Mutating an antibody Fv against a Sinorhizobium helix-turn-helix protein

The target is an HTH psq-type domain-containing protein from Sinorhizobium: MPMPNDVAEIASMIRRLEETGMSRKAIAEGANVGASAITRIMLGDAKSPSFRVVNSIKRFYGETFPNADPPQQRFAPGCAPRAGR

The starting binder is an antibody Fv: VH: EVQLVQSGAEVKKPGASVKVSCKASGYSFISSIIHWVRQAPGQGLEWIGGIFIRIDNTVYRRKFQGRVTMTADTSTSTVYMELSSLRSEDTAVYYCARITQYLTFDVWGQGTLVTVSS VL: DVQVTQSPSSLSASVGDRVTITCRSSQSLLNDFGINLLSWYLHKPGKAPQLLIYEASNRASGVPDRFSGSGSGTDFTLTISSLQPEDFATYYCMQSSGGTYTFGQGTKVEIK

Here is the predicted structure of the unmutated complex.
């Protein structure tokens, strides 16, 4: 089972931000990234987003939740469990 | 020590407005998200809305849209909630609370009683 | 809007009793990353609400082991395995799906 990559991690972060009530436009603005980059990540079209995009999203997430750990997918491929995604 | 400290109790007449403050300390205010929840006497908890301080953006429960305004003053680390066109059913204790990454409220203000009476 | 309904609205219990409170949502609270967006709060008059359970089953820091949460999707349960004197309060579930937040109507736990 492959480990989660940066794309899956930041997609989970973007979803968590959306669940606070932020629009994708607001998230893009707050993270200082293009709205199209958010869209491609959430659609699964972004295979290798730039380090700048990844780091900007992680920084914005951490600033929004100052004591936050990165979110973990409950059905993601952890070492023991199998997918039910 | 993370704290949210609210302004004192208010008595208002129907049709007036009230503005409740919530001052944060002990964490990075600019990046946080503050929500407001109220409880009328004998009733349950009711979510009102929230403010995303860094981007100065708000979300309001549909019931309050048009009557509520939330603002922030970063120089004083204070969020304000203003409720207009007050009615007797707006009598409640109003709480501010910080949201977590788990979409829960972990730190609450002490509450502000707003009484709307003739 | 997502609605959540608690059962019962109130109950009477004695110290040491096992208490079970249910919360039912009008829509699934399981997001597309496998997370149930439901939490439980304890509220006593004159005090701010206190978080007990987040993401359906995780105890918040400092919450005693007698509190547990379970369920997924639309049906959730809070269990207090052995009620203590400090547990007489009103309990609320809250959904946090879709950018809005809805509390259940509350369950008042009173001394028998």
């Amino acid at each position: 089972m492959p480990m989660p990559n940066d794309v899956a991690e930041i997609a989970s972060m973007i979803r968590r931000l959306e669940e606070t009530g932020m629009s994708r436009k607001a998230i893009a603005e707050g993270a200082n990234v293009g709205a199209s980059a958010i869209t491609r990540i959430m659609l699964g079209d972004a295979k290798s987003p730039s380090f700048r995009v990844v780091n900007s999203i992680k920084r914005f997430y951490g600033e929004t939740f100052p004591n936050a750990d990165p979110p973990q997918q409950r059905f993601a491929p952890g070492c023991a469990p199998r997918a039910g995604r | 020590e993370v704290q949210l400290v609210q302004s004192g109790a208010e008595v208002k007449k129907p049709g007036a407005s009230v503005k409740v403050s919530c001052k944060a300390s002990g964490y990075s205010f600019i990046s946080s998200i503050i929500h407001w929840v109220r409880q009328a006497p004998g009733q349950g908890l009711e979510w009102i809305g929230g403010i995303f301080i860094r981007i100065d953006n708000t979300v309001y429960r549909r019931k309050f849209q048009g009557r509520v305004t939330m603002t922030a003053d970063t120089s004083t680390s204070t969020v304000y909630m203003e409720l207009s066109s007050l009615r007797s059913e707006d009598t409640a204790v109003y709480y501010c609370a910080r949201i977590t990454q788990y979409l829960t409220f972990d730190v609450w203000g002490q509450g502000t009683l707003v009484t709307v009476s003739s | 809007d997502v609605q959540v309904t608690q059962s019962p609205s109130s109950l009477s219990a004695s110290v040491g009793d096992r208490v079970t409170i249910t919360c039912r949502s009008s829509q699934s609270l399981l997001n597309d990353f496998g997370i149930n967006l439901l939490s439980w709060y304890l509220h006593k008059p004159g005090k701010a609400p206190q978080l007990l359970i987040y993401e359906a089953s995780n105890r918040a820091s400092g919450v005693p082991d007698r509190f547990s949460g379970s369920g997924s999707g639309t049906d959730f349960t809070l269990t207090i395995s052995s009620l203590q004197p400090e547990d007489f309060a009103t309990y609320y579930c809250m959904q946090s799906s879709g950018g809005t937040y809805t509390f259940g109507q509350g369950t008042k736990v009173e001394i028998k």

In the starting complex, VH covers the target's T20, G21 and M22, where a helix ends in a loop, and a second stretch from F60 to D69. VL meets the charged helix residues R15, R16 and E19. Binder residues always carry a VH or VL label here, and unlabelled ones are the target's. Numbering runs sequentially along each chain. Every structure and every effect on binding below comes from computation, not experiment. Each mutant is built on the baseline, the best design so far, and compared with it.

1. The VH S31→F + VH V59→T mutant is predicted to bind about as tightly as the baseline. VH S31, in CDR-H1, hydrogen-bonds to the backbone of E63. Phenylalanine still rests against E63 but has no hydroxyl to make that bond. VH position 59 stays peripheral, grazing G21 instead of T20. Neither mutation is kept.

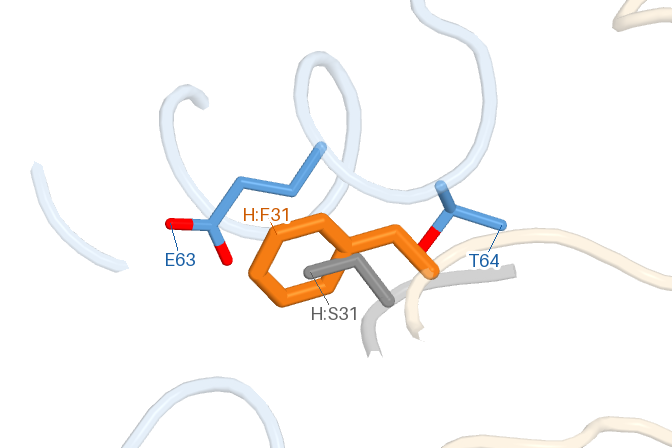
VH S31→F beside E63 and T64, with the old side chain gray, the new one orange and target residues blue. Throughout, dashed lines are the polar contacts of just the one model drawn; the text follows the consensus of the predictions, so the two can differ.

2. In this model, VH Q101→D + VL F33→S appears to leave the binder far worse at binding. VH Q101, in CDR-H3, hydrogen-bonds to R16, Y61 and the D69 backbone and lies against F65 and A68, while VL F33 covers A11, S12 and R15. The mutant cannot be placed reliably on the target, so its contacts are unknown. A shorter, charged aspartate may disrupt the glutamine's network, but either mutation could be responsible.

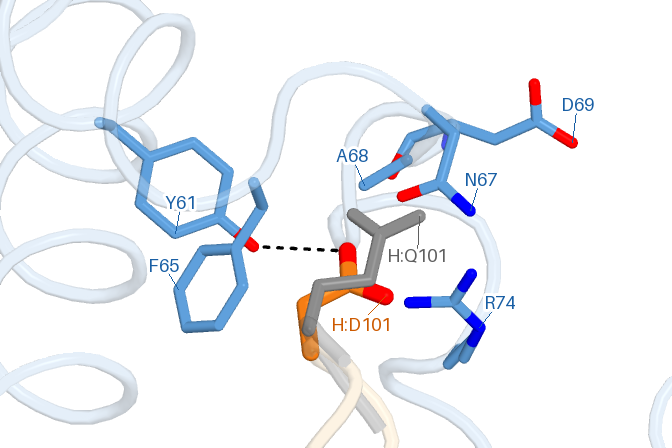
VH Q101→D with target residues including Y61, F65, A68 and D69.

3. For this binder, VH S31→N is predicted to be roughly neutral. Like phenylalanine, asparagine keeps touching E63 and gives up the bond to its backbone. That hydrogen bond seems to matter little in this baseline, and the serine stays.

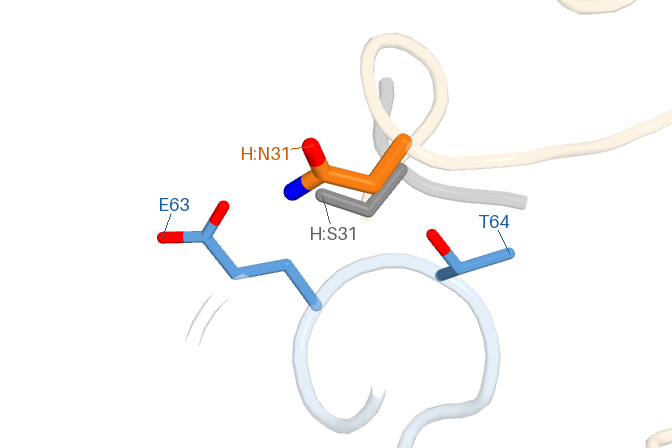
VH S31→N next to E63 and T64.

4. The VL F33→D mutant is expected to bind more tightly than the baseline. Where this CDR-L1 position laid a ring over A11, S12 and R15, aspartate hydrogen-bonds to S12 and forms a salt bridge with R15. The pose shifts, and neighbouring VL D32 trades its own R15 salt bridge for simple packing. A carboxylate plausibly suits a hydroxyl and a positive charge better than a nonpolar ring does. This becomes the baseline.

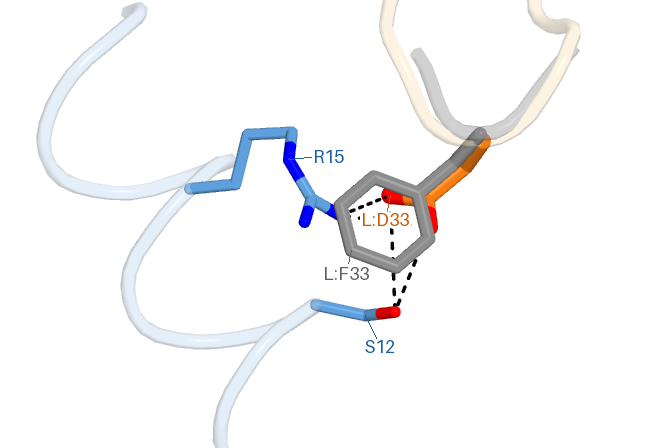
VL F33→D at S12 and R15, with the old binder laid onto the new pose.

5. Under VH T104→V + VL Y101→F, predicted affinity goes up sharply. Each mutation removes a hydroxyl. VH T104 has no steady target contact, whereas valine settles against P71. VL Y101 only brushes E19 and T20, whereas phenylalanine sits against T20. Nearby, VH H35 gains a hydrogen bond to the T20 backbone, VH I99 reaches T20 and VH V59 reaches G21, although VL E55 loses its salt bridge with R16. Less polar side chains may be easier to bury here, but the credit cannot be divided. Both are carried forward.

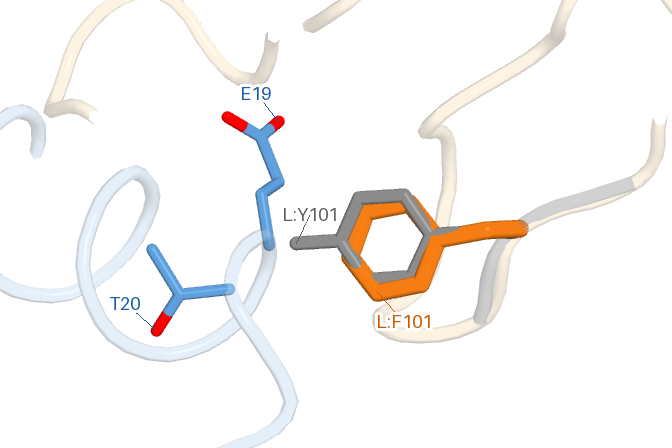
VL Y101→F at E19 and T20, with the old binder laid onto the new pose.

6. The VH F52→D + VH Y102→T mutant is predicted to bind far less tightly than the baseline. VH F52, in CDR-H2, spans T20, G21 and M22, and aspartate retains only M22. VH Y102 lies along D69, P70 and P71 and bonds to the A68 backbone, while threonine merely grazes R16 and R85. The pose shifts, and new hydrogen bonds from VH R54 and VH N57 apparently cannot replace two broad aromatic surfaces.

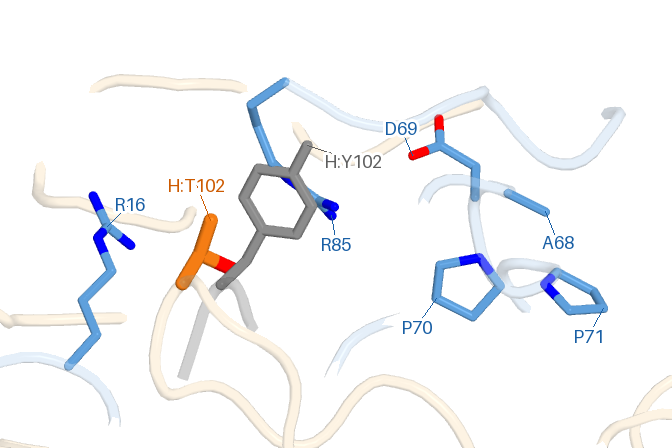
VH Y102→T among R16, A68, D69, P70, P71 and R85.

7. In this model, VH S31→E + VH F52→I makes binding much worse. Glutamate loses the serine's backbone bond and brings a negative charge up against E63. Isoleucine is hydrophobic but, like aspartate before it, reaches only M22, and VH H35 and VH I99 lose their hold on T20. Charge repulsion and the missing ring could both contribute.

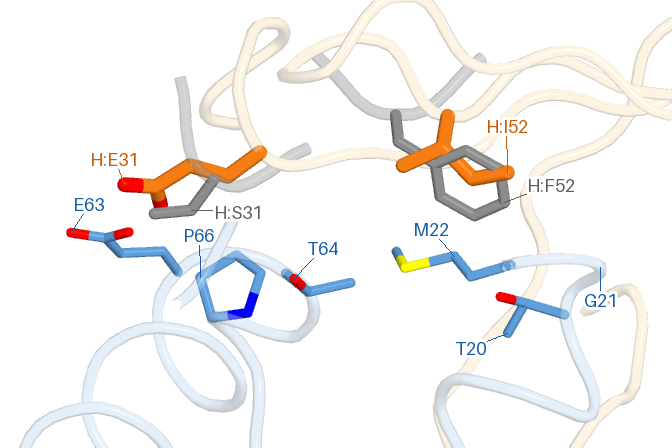
VH S31→E + VH F52→I with T20, G21, M22, E63, T64 and P66.

8. For this binder, VH D106→G is predicted to hinder binding severely. This CDR-H3 aspartate only skims Q72 and Q73, and glycine makes no steady contact, so direct contacts explain little. The pose shifts, breaking the VH H35 bond to T20 even as salt bridges form with D69 and R16. The aspartate may help hold the loop in a shape that flexible glycine does not maintain.

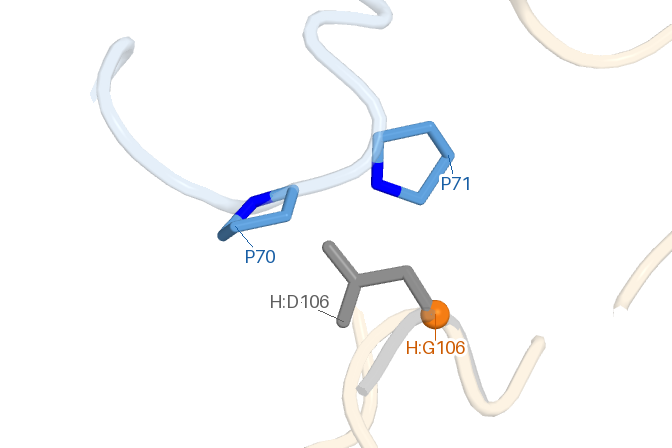
VH D106→G shown with P70 and P71.

9. The VL S61→Y + VL G99→Y mutant is expected to bind less tightly than the baseline. VL S61, in CDR-L2, pairs backbone to backbone with P71 and Q73, and tyrosine preserves those bonds while adding contact with R85. At VL position 99, tyrosine turns a glancing approach to E18 and E19 into packing. However, VH I33, VH V59 and VH Y102 lose contact with T20, G21 and D69, respectively. The added bulk on VL may unsettle the fit of VH.

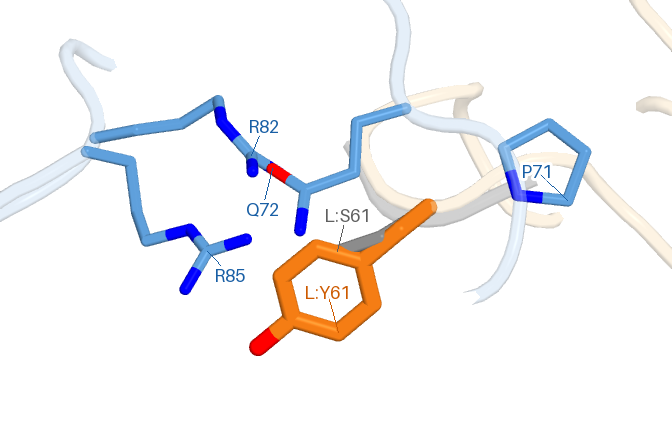
VL S61→Y alongside P71, Q72, R82 and R85.

10. Under VH R54→K + VL L37→H, computed affinity goes down. Lysine keeps the arginine's contact with E63, adding a salt bridge to it and packing with F60. Histidine adds a hydrogen bond to E19, which the leucine only leans on. These gains do not explain the result, though lost packing along the target helix, at S12, R15 and R16, may outweigh them.

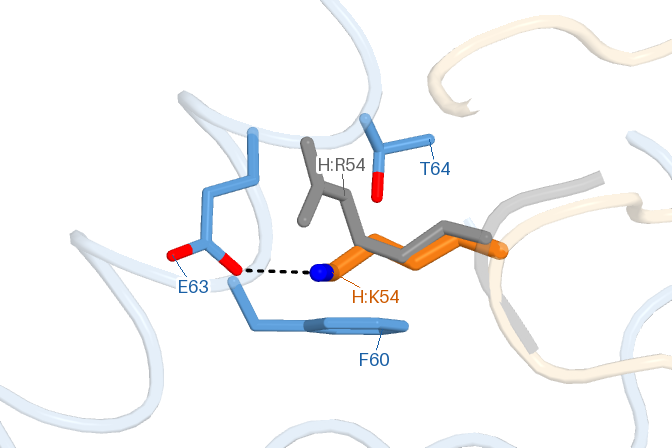
VH R54→K near F60, E63 and T64.

11. The VH R54→N + VH L103→F mutant is predicted to bind much more weakly than the baseline. Asparagine exchanges contact with E63 for a hydrogen bond to T64. VH L103, in CDR-H3, touches R16, E19 and T20, and phenylalanine keeps only the first two. VH Q101 also loses its bond to Y61. The larger ring may fit poorly against the helix, but its effect is not isolated.

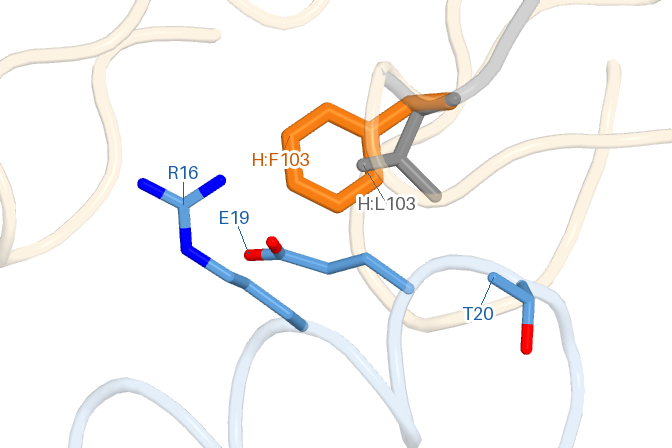
VH L103→F beside R16, E19 and T20.

12. In this model, VH S31→T + VL D33→W appears to leave the binder far worse at binding. Threonine retains a hydroxyl and the bond to the E63 backbone. Tryptophan lies against S12, R15 and P81 but forfeits the aspartate's hydrogen bond and salt bridge. The pose shifts, and VH I55 comes away from M22 and F60. Given mutant 4, losing the aspartate is the likelier cause.

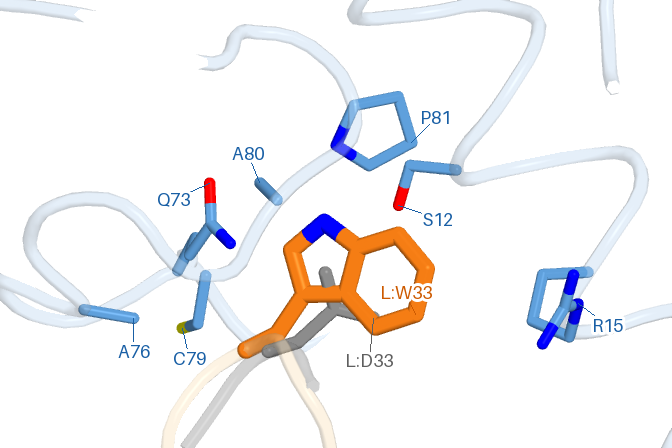
VL D33→W with target residues including S12, R15 and P81, the old binder laid onto the new pose.

13. For this binder, VH N57→D + VH T100→G is predicted to hinder binding. Both positions touch the target only lightly before and after, the first near A26 and the second near F65. VH Y102 loses contact with D69, and VL E55 regains its bridge to R16. The contacts offer no clear explanation, although glycine could again be loosening CDR-H3.

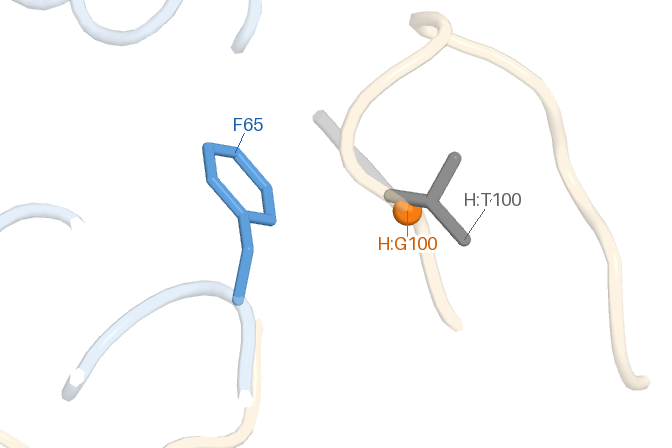
VH T100→G near F65, with the old binder laid onto the new pose.

14. The VH F52→I + VL D32→I mutant is expected to bind less tightly than the baseline. VL position 32 rests against R15 with either side chain. At VH position 52, isoleucine again gives up T20 and G21, and the same neighbours let go as in mutant 7: VH H35 and VH I99 from T20, and VH I55 from A26. New backbone bonds from VL G98 and VL G99 to E19 do not compensate. The repetition suggests that the ring supports this whole patch.

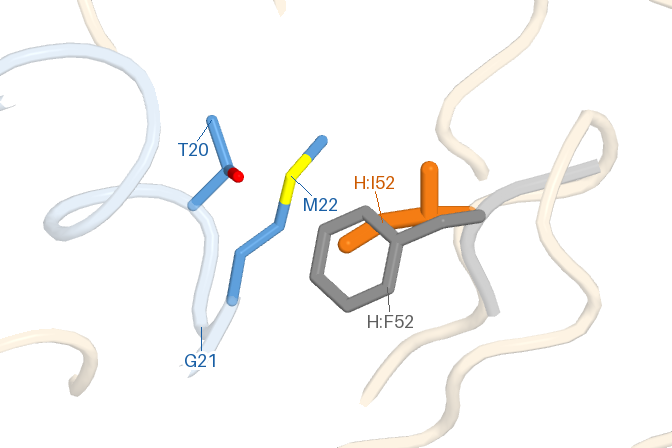
VH F52→I at T20, G21 and M22.

15. Under VH R54→E + VH L103→A, predicted affinity holds about steady. Glutamate places a like charge close to E63, which is normally unfavorable. Alanine keeps E19 but releases T20 and R16, and R16 now meets VH Y102 and forms a salt bridge with VL E55. VH Q101 loses its bond to Y61. Gains and losses may cancel, and mutant 5 remains the baseline.

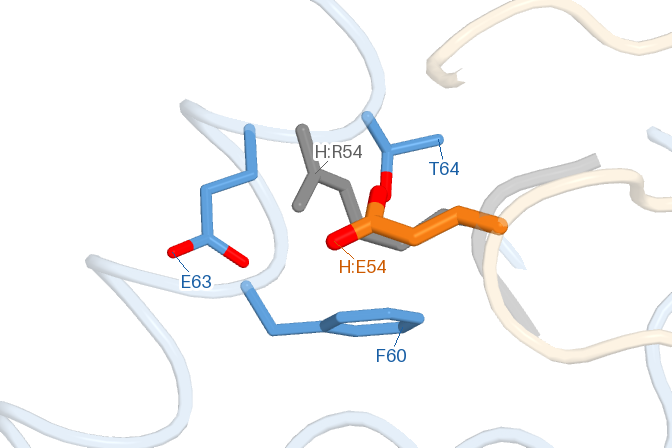
VH R54→E with F60, E63 and T64.

16. The VH N57→V mutant is predicted to bind about as tightly as the baseline. In CDR-H2, valine makes nonpolar contact with A26, which asparagine hardly reaches. That extra surface is apparently too small to matter, and the mutation is not kept.

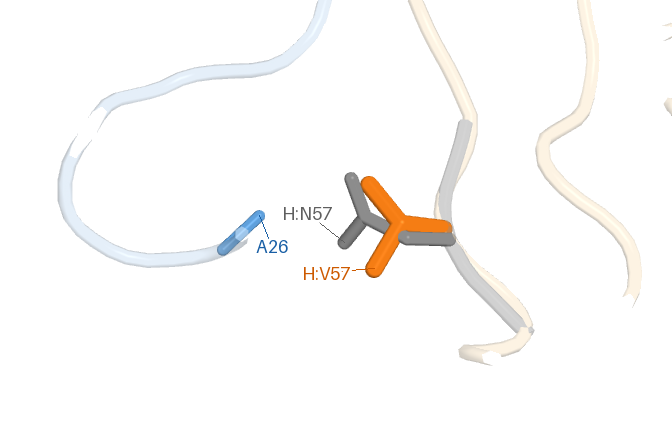
VH N57→V next to A26.

17. In this model, VH I30→T + VH L103→A appears to leave the binder better at binding. VH position 30 has no steady target contact with either residue. Alanine again keeps only E19, and R16 again engages VH Y102 and VL E55, while CDR-H3 loses contacts with N67, A68 and D69. The smaller side chain may make room around R16, a benefit that charge repulsion could have masked in mutant 15. An indirect effect of VH T30 is also possible. Both mutations are kept.

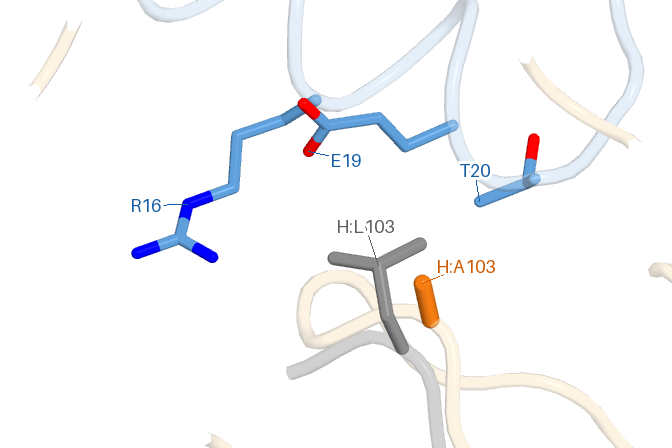
VH L103→A beside R16, E19 and T20.

Mutant 17 is the best design overall, with a confidently modelled interface and far better predicted binding than the start. It carries VH I30→T + VH L103→A + VH T104→V + VL F33→D + VL Y101→F: VH: EVQLVQSGAEVKKPGASVKVSCKASGYSFTSSIIHWVRQAPGQGLEWIGGIFIRIDNTVYRRKFQGRVTMTADTSTSTVYMELSSLRSEDTAVYYCARITQYAVFDVWGQGTLVTVSS VL: DVQVTQSPSSLSASVGDRVTITCRSSQSLLNDDGINLLSWYLHKPGKAPQLLIYEASNRASGVPDRFSGSGSGTDFTLTISSLQPEDFATYYCMQSSGGTFTFGQGTKVEIK

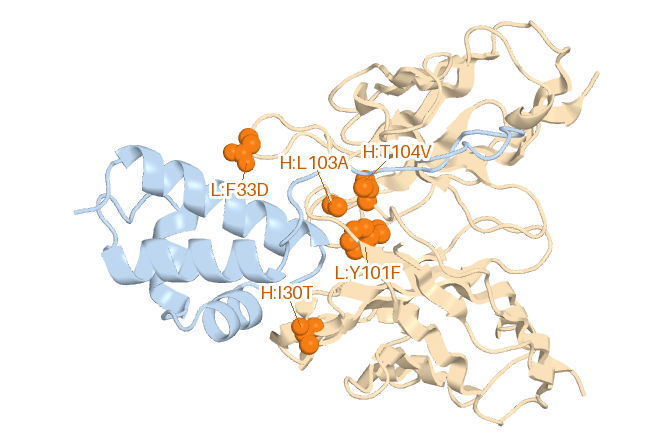
The final complex, with the target pale blue, the binder pale orange and side chains that differ from the start as orange spheres.

So what does this target want? The predictions favor a largely nonpolar surround for T20, G21 and M22, with rings at VH F52 and VL F101 and a hydrogen bond from VH H35. They favor similar cover for P71, from VH Y102 and VH V104. Polar patches call for matching partners: most clearly VL D33 for S12 and R15, and probably VH Q101 for Y61. A small side chain at VH position 103 appears to suit the space beside R16 and E19, although it is only seen in paired mutations.

The predictions argue against an aromatic residue at VL position 33, against removing the ring at VH position 52, and against glycine at VH position 106 or, less certainly, VH position 100. Negative charge beside E63 and extra bulk against the R16 to E19 stretch also look best avoided. An added contact or salt bridge does not by itself mean better predicted binding, especially when the fit around T20 loosens.